Biochemist: The target is 2-iminobutanoate/2-iminopropanoate deaminase, and its sequence, which may be one domain of the protein, is: MKLIYTDQAPAAVGPYSQAVQLSNGFLYISGQLGFDPKTMVLGTDIQTQASQVLANINAILIAANYNKNNVVKTTILLKDINDFSVVNEVYETFFGLHKPARSTFAVKDLPKAGLVEIEIIAFK
The binder is a nanobody, and its starting sequence is: QVQLQESGGGLVQPGGSLRLSCAASGSIFSIYIMGWYRQPPGKQREWVATITSRGNTRYADSVKGRFAISRDNAKNTVYLQMNDLKPEDTAVYYCNASYGMSESWGQGTQVTVSS
All the binding effects we discuss are computed predictions, as are the structures; none has been measured.

Biochemist: Take M101I first, in CDR3, counting residues straight along the chain. I was wondering whether you might tell me if this mutation makes the nanobody a weaker binder of the target.

Structural biologist: Not weaker; stronger, in fact, by prediction. M101 sits against the target's L54, A55 and F94, and I101 touches the same three. The contacts therefore don't explain the gain, though a stiffer, branched side chain may suit this greasy patch better than a flexible one. I101 is carried forward.

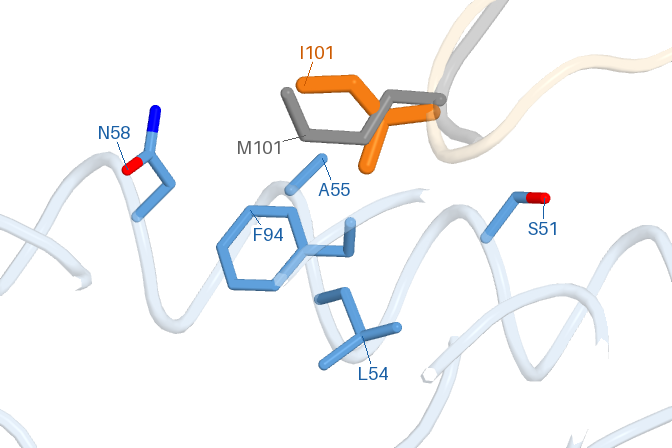
Close-up of M101I, with the old side chain gray, the new one orange and the target's S51, L54, A55, N58 and F94 blue. In every panel, a dashed line is a polar contact in that particular model; the text goes by what most predictions agree on, which may be fewer bonds.

Biochemist: With I101 in place, look at CDR2. Can the T52L mutant out-bind the best design so far?

Structural biologist: No, it is predicted to fall far short. T52 touches the target's V86 and E89 and hydrogen-bonds to E89. L52 keeps both neighbors and adds S85, but a leucine side chain can't hydrogen-bond. Binder residue R54 also loses its backbone hydrogen bond to E89, and R58 its salt bridge with D80. Lost polar contacts around the target's acids probably outweigh the added greasy surface. T52 stays.

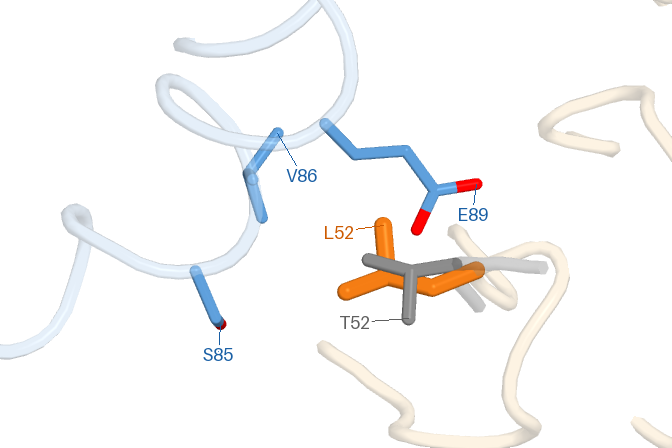
Close-up of T52L with the target's S85, V86 and E89.

Biochemist: R58 is also in CDR2. Is R58Y harmful or helpful to the complex with the target?

Structural biologist: Harmful, and by a large predicted margin. R58 makes salt bridges with the target's D80 and D83 and lies against N82. The model of the tyrosine mutant isn't reliable enough to read its contacts. Still, tyrosine has no positive charge to offer two aspartates, which is a likely part of the problem. R58 stays.

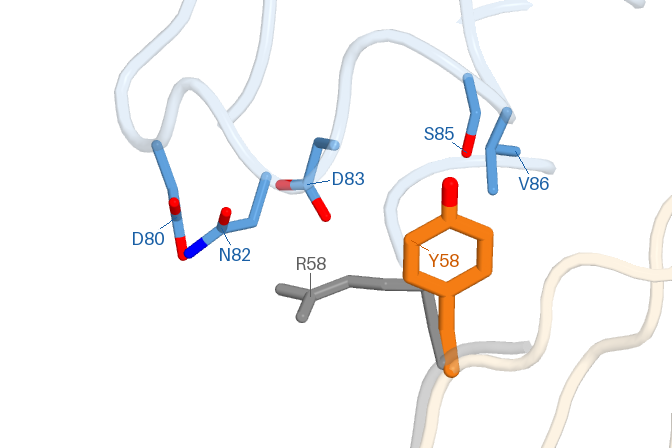
Close-up of R58Y, laid onto the earlier design's pose, with the target's D80, N82, D83, S85 and V86.

Biochemist: Now two CDR3 mutations together, S98L and E103H. Do they make the nanobody a weaker binder?

Structural biologist: Not weaker; the pair is predicted to bind more strongly. S98 touches the target's Q47 and hydrogen-bonds to it; L98 gives up that bond but reaches both Q47 and S51. E103 has only a marginal contact with Q47, whereas H103 hydrogen-bonds to S51. Elsewhere, binder residue I33 gains contact with V90, Y37 a hydrogen bond to Q47, and W47 a backbone hydrogen bond to T44. The gain belongs to the pair, since neither mutation is tested alone here. Both join I101 in the best design so far.

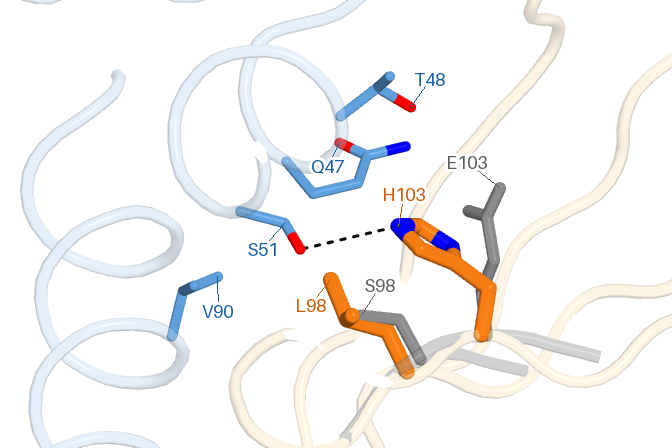
Close-up of S98L and E103H with the target's Q47, T48, S51 and V90.

Biochemist: Back to position 52, this time with a charge. Can the T52K mutant out-bind the best design so far?

Structural biologist: No, the prediction puts it far behind. K52 still touches the target's V86 and E89 and hydrogen-bonds to S85 instead of E89. A positive charge beside E89 sounds attractive, but binder residue R54 loses both its salt bridge and its backbone hydrogen bond to that glutamate, and N56 loses contact with S85. Perhaps the lysine displaces an arginine that was already serving E89. T52 stays again.

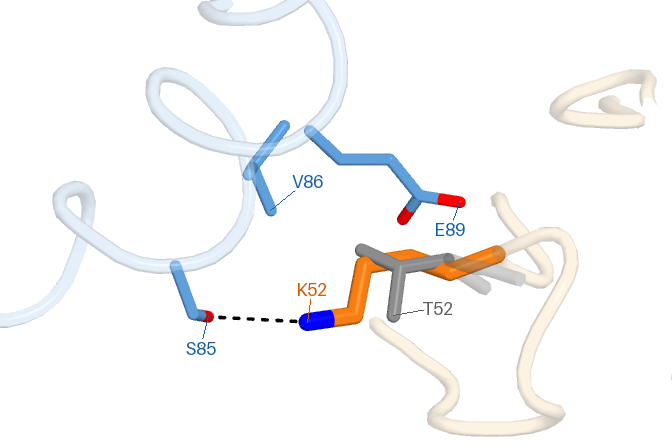
Close-up of T52K with the target's S85, V86 and E89.

Biochemist: Is L98I harmful or helpful to the complex?

Structural biologist: Neither; it is predicted to be roughly neutral. L98 touches the target's Q47 and S51, while I98 keeps only Q47, and W47 of the binder loses its backbone hydrogen bond to T44. Those losses evidently cost little in the model, so either greasy side chain seems acceptable here. L98 is kept.

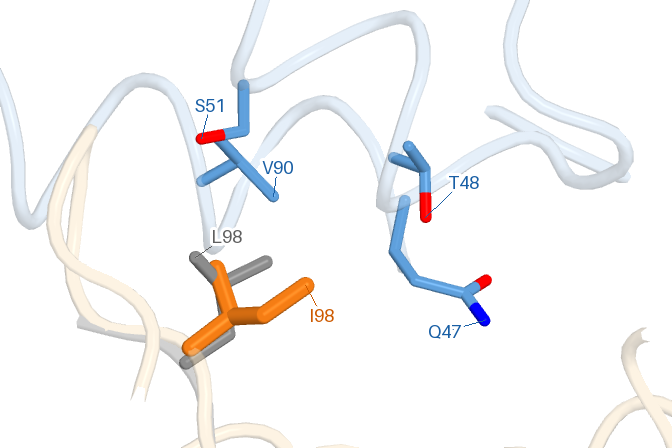
Close-up of L98I with the target's Q47, T48, S51 and V90.

Biochemist: R58K keeps the positive charge at 58. Does it make a weaker binder?

Structural biologist: Yes, a weaker binder, by prediction. K58 holds the salt bridge with the target's D83 but loses the one with D80 and the contact with N82, touching I46 and V86 instead. Binder residues N56 and H103 also lose their contacts with S85 and S51. Charge alone seems insufficient; arginine's larger charged group can engage more partners at once. R58 stays.

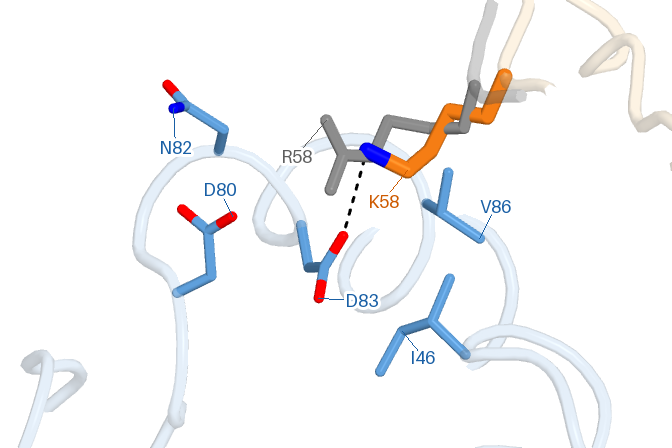
Close-up of R58K with the target's I46, D80, N82, D83 and V86.

Biochemist: H103G strips the side chain from position 103. Can that mutant out-bind the best design so far?

Structural biologist: No, it is predicted to tie. The hydrogen bond from H103 to the target's S51 disappears, and G103 has no steady contact in its place. I33 also loses touch with V90, and G100 its backbone hydrogen bond to T93. With all that gone and no clear penalty, H103 probably contributes little by itself. It is kept anyway.

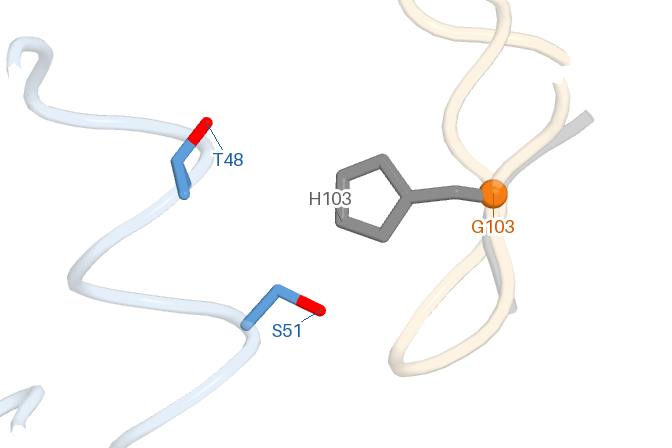
Close-up of H103G with the target's T48 and S51.

Biochemist: Y99 is its CDR3 neighbor. Is Y99F harmful or helpful?

Structural biologist: Roughly neutral, according to the prediction. Y99 lies against the target's T93, and F99 does the same. The mutation removes only a hydroxyl, which makes no hydrogen bond to the target in the model. The ring is probably what matters here. W47's backbone hydrogen bond to T44 is lost, again without visible cost. Y99 stays.

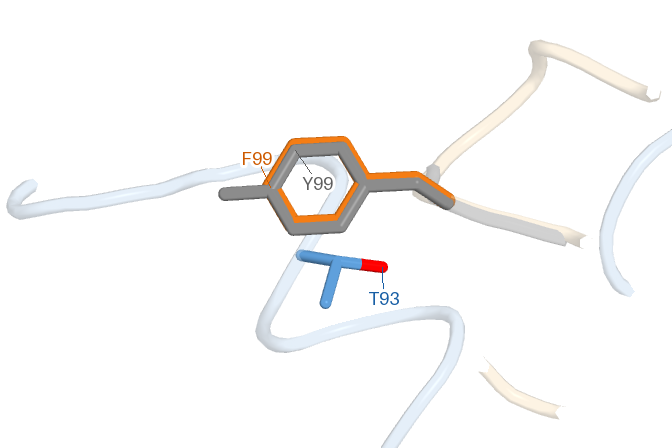
Close-up of Y99F with the target's T93.

Biochemist: On to CDR1 and I33M. Does this mutation weaken binding?

Structural biologist: Not weaker; stronger, the model predicts. I33 touches the target's E89 and V90. M33 touches those and also Q47 and V86, as its longer, more flexible side chain might allow. R58 gains a hydrogen bond to the backbone of N82, and W47 gains contact with Q47. There are losses too: W47's backbone hydrogen bond to T44, and the hydrogen bonds to E89 from T52 and from R54's backbone. The wider contact appears to outweigh them. M33 joins I101, L98 and H103.

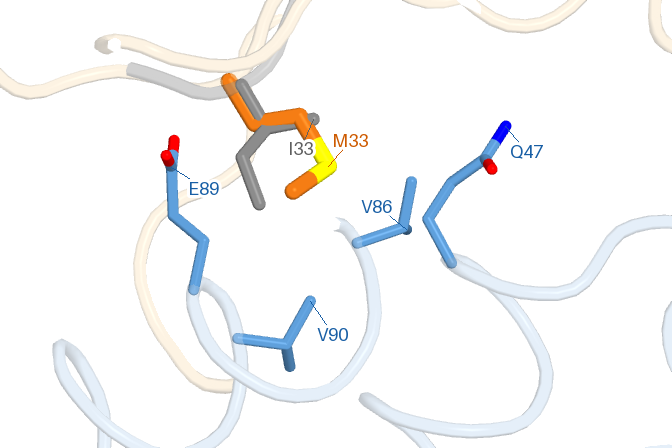
Close-up of I33M with the target's Q47, V86, E89 and V90.

Biochemist: T50 is in CDR2. Can the T50I mutant out-bind the best design so far?

Structural biologist: No, it ties, by prediction. T50 touches the target's Q47 and hydrogen-bonds to it; I50 keeps the touch and loses the bond. The extra greasy surface may offset the missing hydrogen bond. T50 is kept.

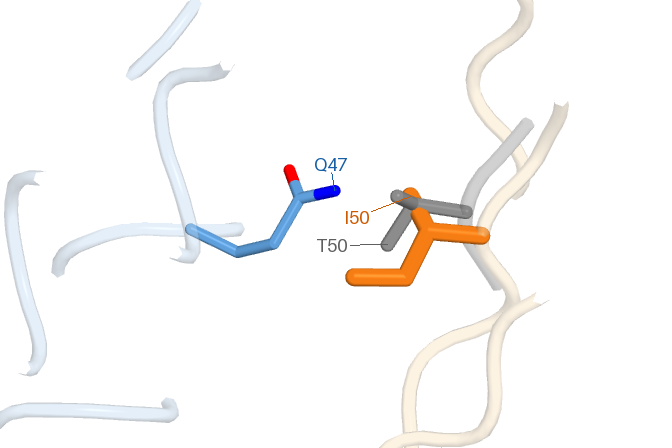
Close-up of T50I with the target's Q47.

Biochemist: Y99G takes away the whole side chain at 99. Is it harmful or helpful?

Structural biologist: Harmful, in the prediction. Y99's contact with the target's T93 shrinks to almost nothing with G99, and the neighboring G100 loses its backbone hydrogen bond to T93. R58 also trades its hydrogen bond to N82's backbone for contact with V86. Since phenylalanine ties at this position and glycine doesn't, the aromatic ring looks like the useful part. Y99 stays.

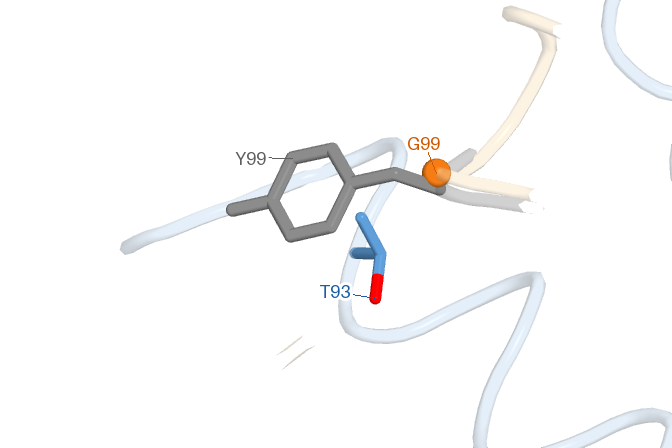
Close-up of Y99G with the target's T93.

Biochemist: Next, I101M and H103E together, which restore the starting residues at both positions. Is the double mutant a weaker binder?

Structural biologist: Yes, much weaker, by prediction. M101 touches the target's A55 and F94 but no longer L54, and E103 swaps the hydrogen bond to S51 for a marginal contact with T48. G100 loses its backbone hydrogen bond to T93, although R58 regains its salt bridge with D80. M101I helped when tested alone, so undoing it probably hurts, but the share due to glutamate can't be separated. I101 and H103 stay.

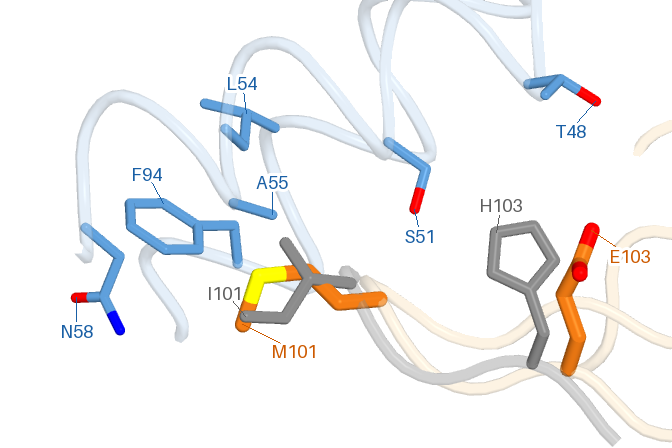
Close-up of I101M and H103E with the target's T48, S51, L54, A55, N58 and F94.

Biochemist: S53 is in CDR2. Can the S53E mutant out-bind the best design so far?

Structural biologist: No, it is predicted to fall short. S53 hydrogen-bonds to the target's E89 through both its side chain and its backbone. E53 loses both bonds and brings a negative charge close to E89 and E92, so repulsion is the likely reason. T52 regains a hydrogen bond to E89 and R54 touches it, but that isn't enough. S53 stays.

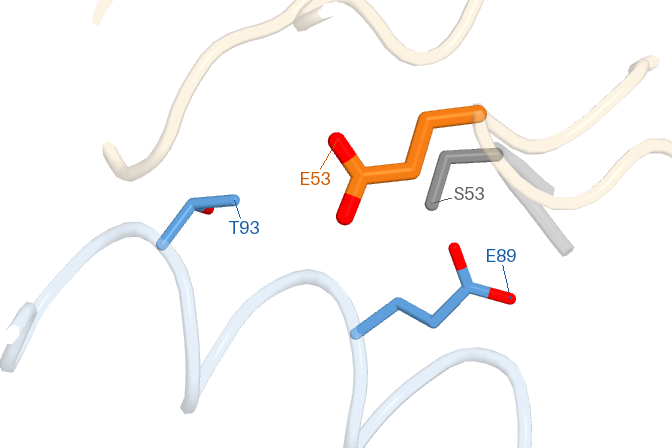
Close-up of S53E with the target's E89 and T93.

Biochemist: T52L again, now on a design carrying M33, L98, I101 and H103. Is it harmful or helpful?

Structural biologist: Helpful this time, the model predicts. L52 touches the target's S85, V86 and E89, where T52 touches only V86 and E89, and R58 gains contact with V86. In this background T52 has no hydrogen bond to E89 left to lose, which may be why the same mutation now pays off. Which of the earlier changes matters most for that isn't isolated. L52 is carried forward.

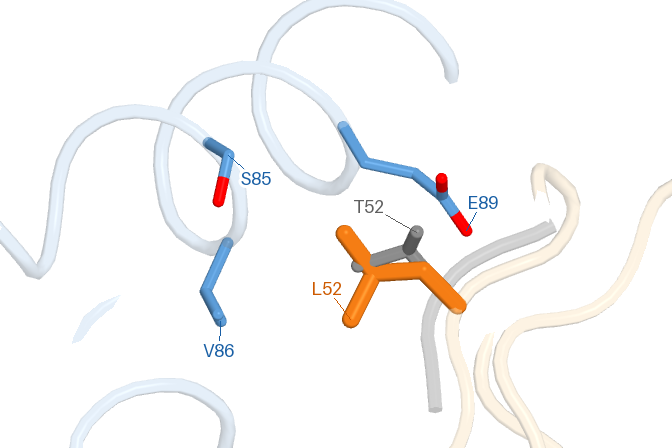
Close-up of T52L with the target's S85, V86 and E89.

Biochemist: Now S53T and L98S as a pair. Do they make a weaker binder?

Structural biologist: Yes, far weaker, by prediction. T53 keeps both of S53's hydrogen bonds to the target's E89 and adds contact with it. S98 loses S51 and barely reaches Q47. Around them, M33 loses V90, Y37 its hydrogen bond to T48, and W47 its contact with Q47. The loss of greasy surface at 98 is a plausible culprit, but the pair doesn't settle it. S53 and L98 stay.

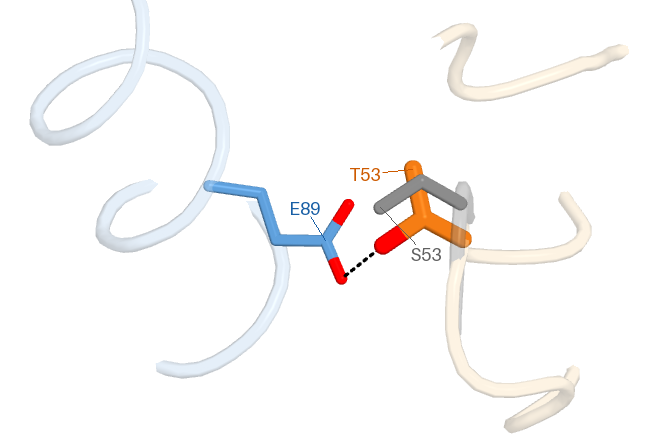
Close-up of S53T with the target's E89.

Biochemist: And R54S, in CDR2: can that mutant out-bind the best design so far?

Structural biologist: No, it ties, by prediction. R54 makes a salt bridge with the target's E92, while S54 has only a slight contact with E89. Losing a salt bridge at no clear cost suggests that this one adds little, perhaps because it is exposed to water. R54 is kept.

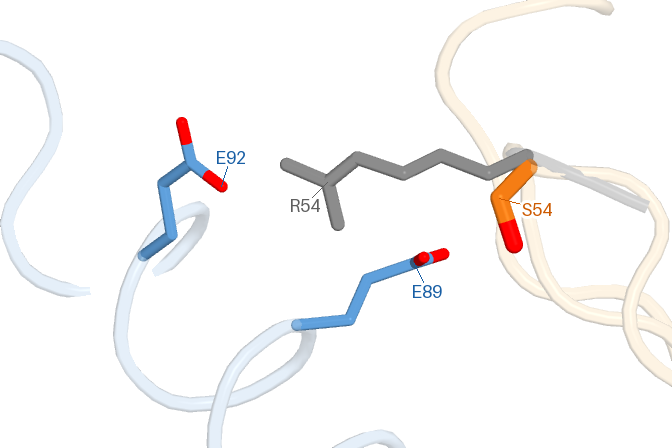
Close-up of R54S with the target's E89 and E92.

Biochemist: Which design is the overall best, then?

Structural biologist: The one carrying I33M, T52L, S98L, M101I and E103H, predicted to bind far better than the start. Its sequence is: QVQLQESGGGLVQPGGSLRLSCAASGSIFSIYMMGWYRQPPGKQREWVATILSRGNTRYADSVKGRFAISRDNAKNTVYLQMNDLKPEDTAVYYCNALYGISHSWGQGTQVTVSS

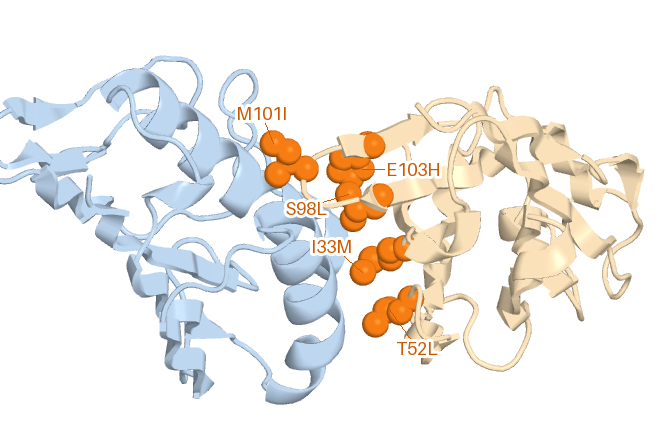
The whole final complex, with the target pale blue, the binder pale orange and the side chains that differ from the start shown as orange spheres.

Biochemist: So what does this target want from a binder?

Structural biologist: The predictions favor greasy side chains in the middle and well-placed polar ones around the acids. At 101, isoleucine suits the target's L54, A55 and F94 better than methionine. At 33, methionine spreads over Q47, V86, E89 and V90. At 99, keep an aromatic ring against T93; its hydroxyl seems dispensable. At 98, leucine and isoleucine look equivalent, and serine looks poorer, though it was only ever compared alongside a second change.

Biochemist: And the polar positions?

Structural biologist: Keep arginine at 58, facing D83 and N82; lysine is predicted to be worse and tyrosine much worse. Keep serine at 53, and avoid an acid there, next to E89 and E92. Threonine at 53 remains unresolved. Position 52 depends on its surroundings: leucine is favored only in the later background, and lysine did badly in the one where it was tried. Positions 50, 54 and 103 each tolerate a change that removes a polar contact, so they look like places to adjust other properties. The general lesson is to retest a rejected mutation once its neighbors have changed.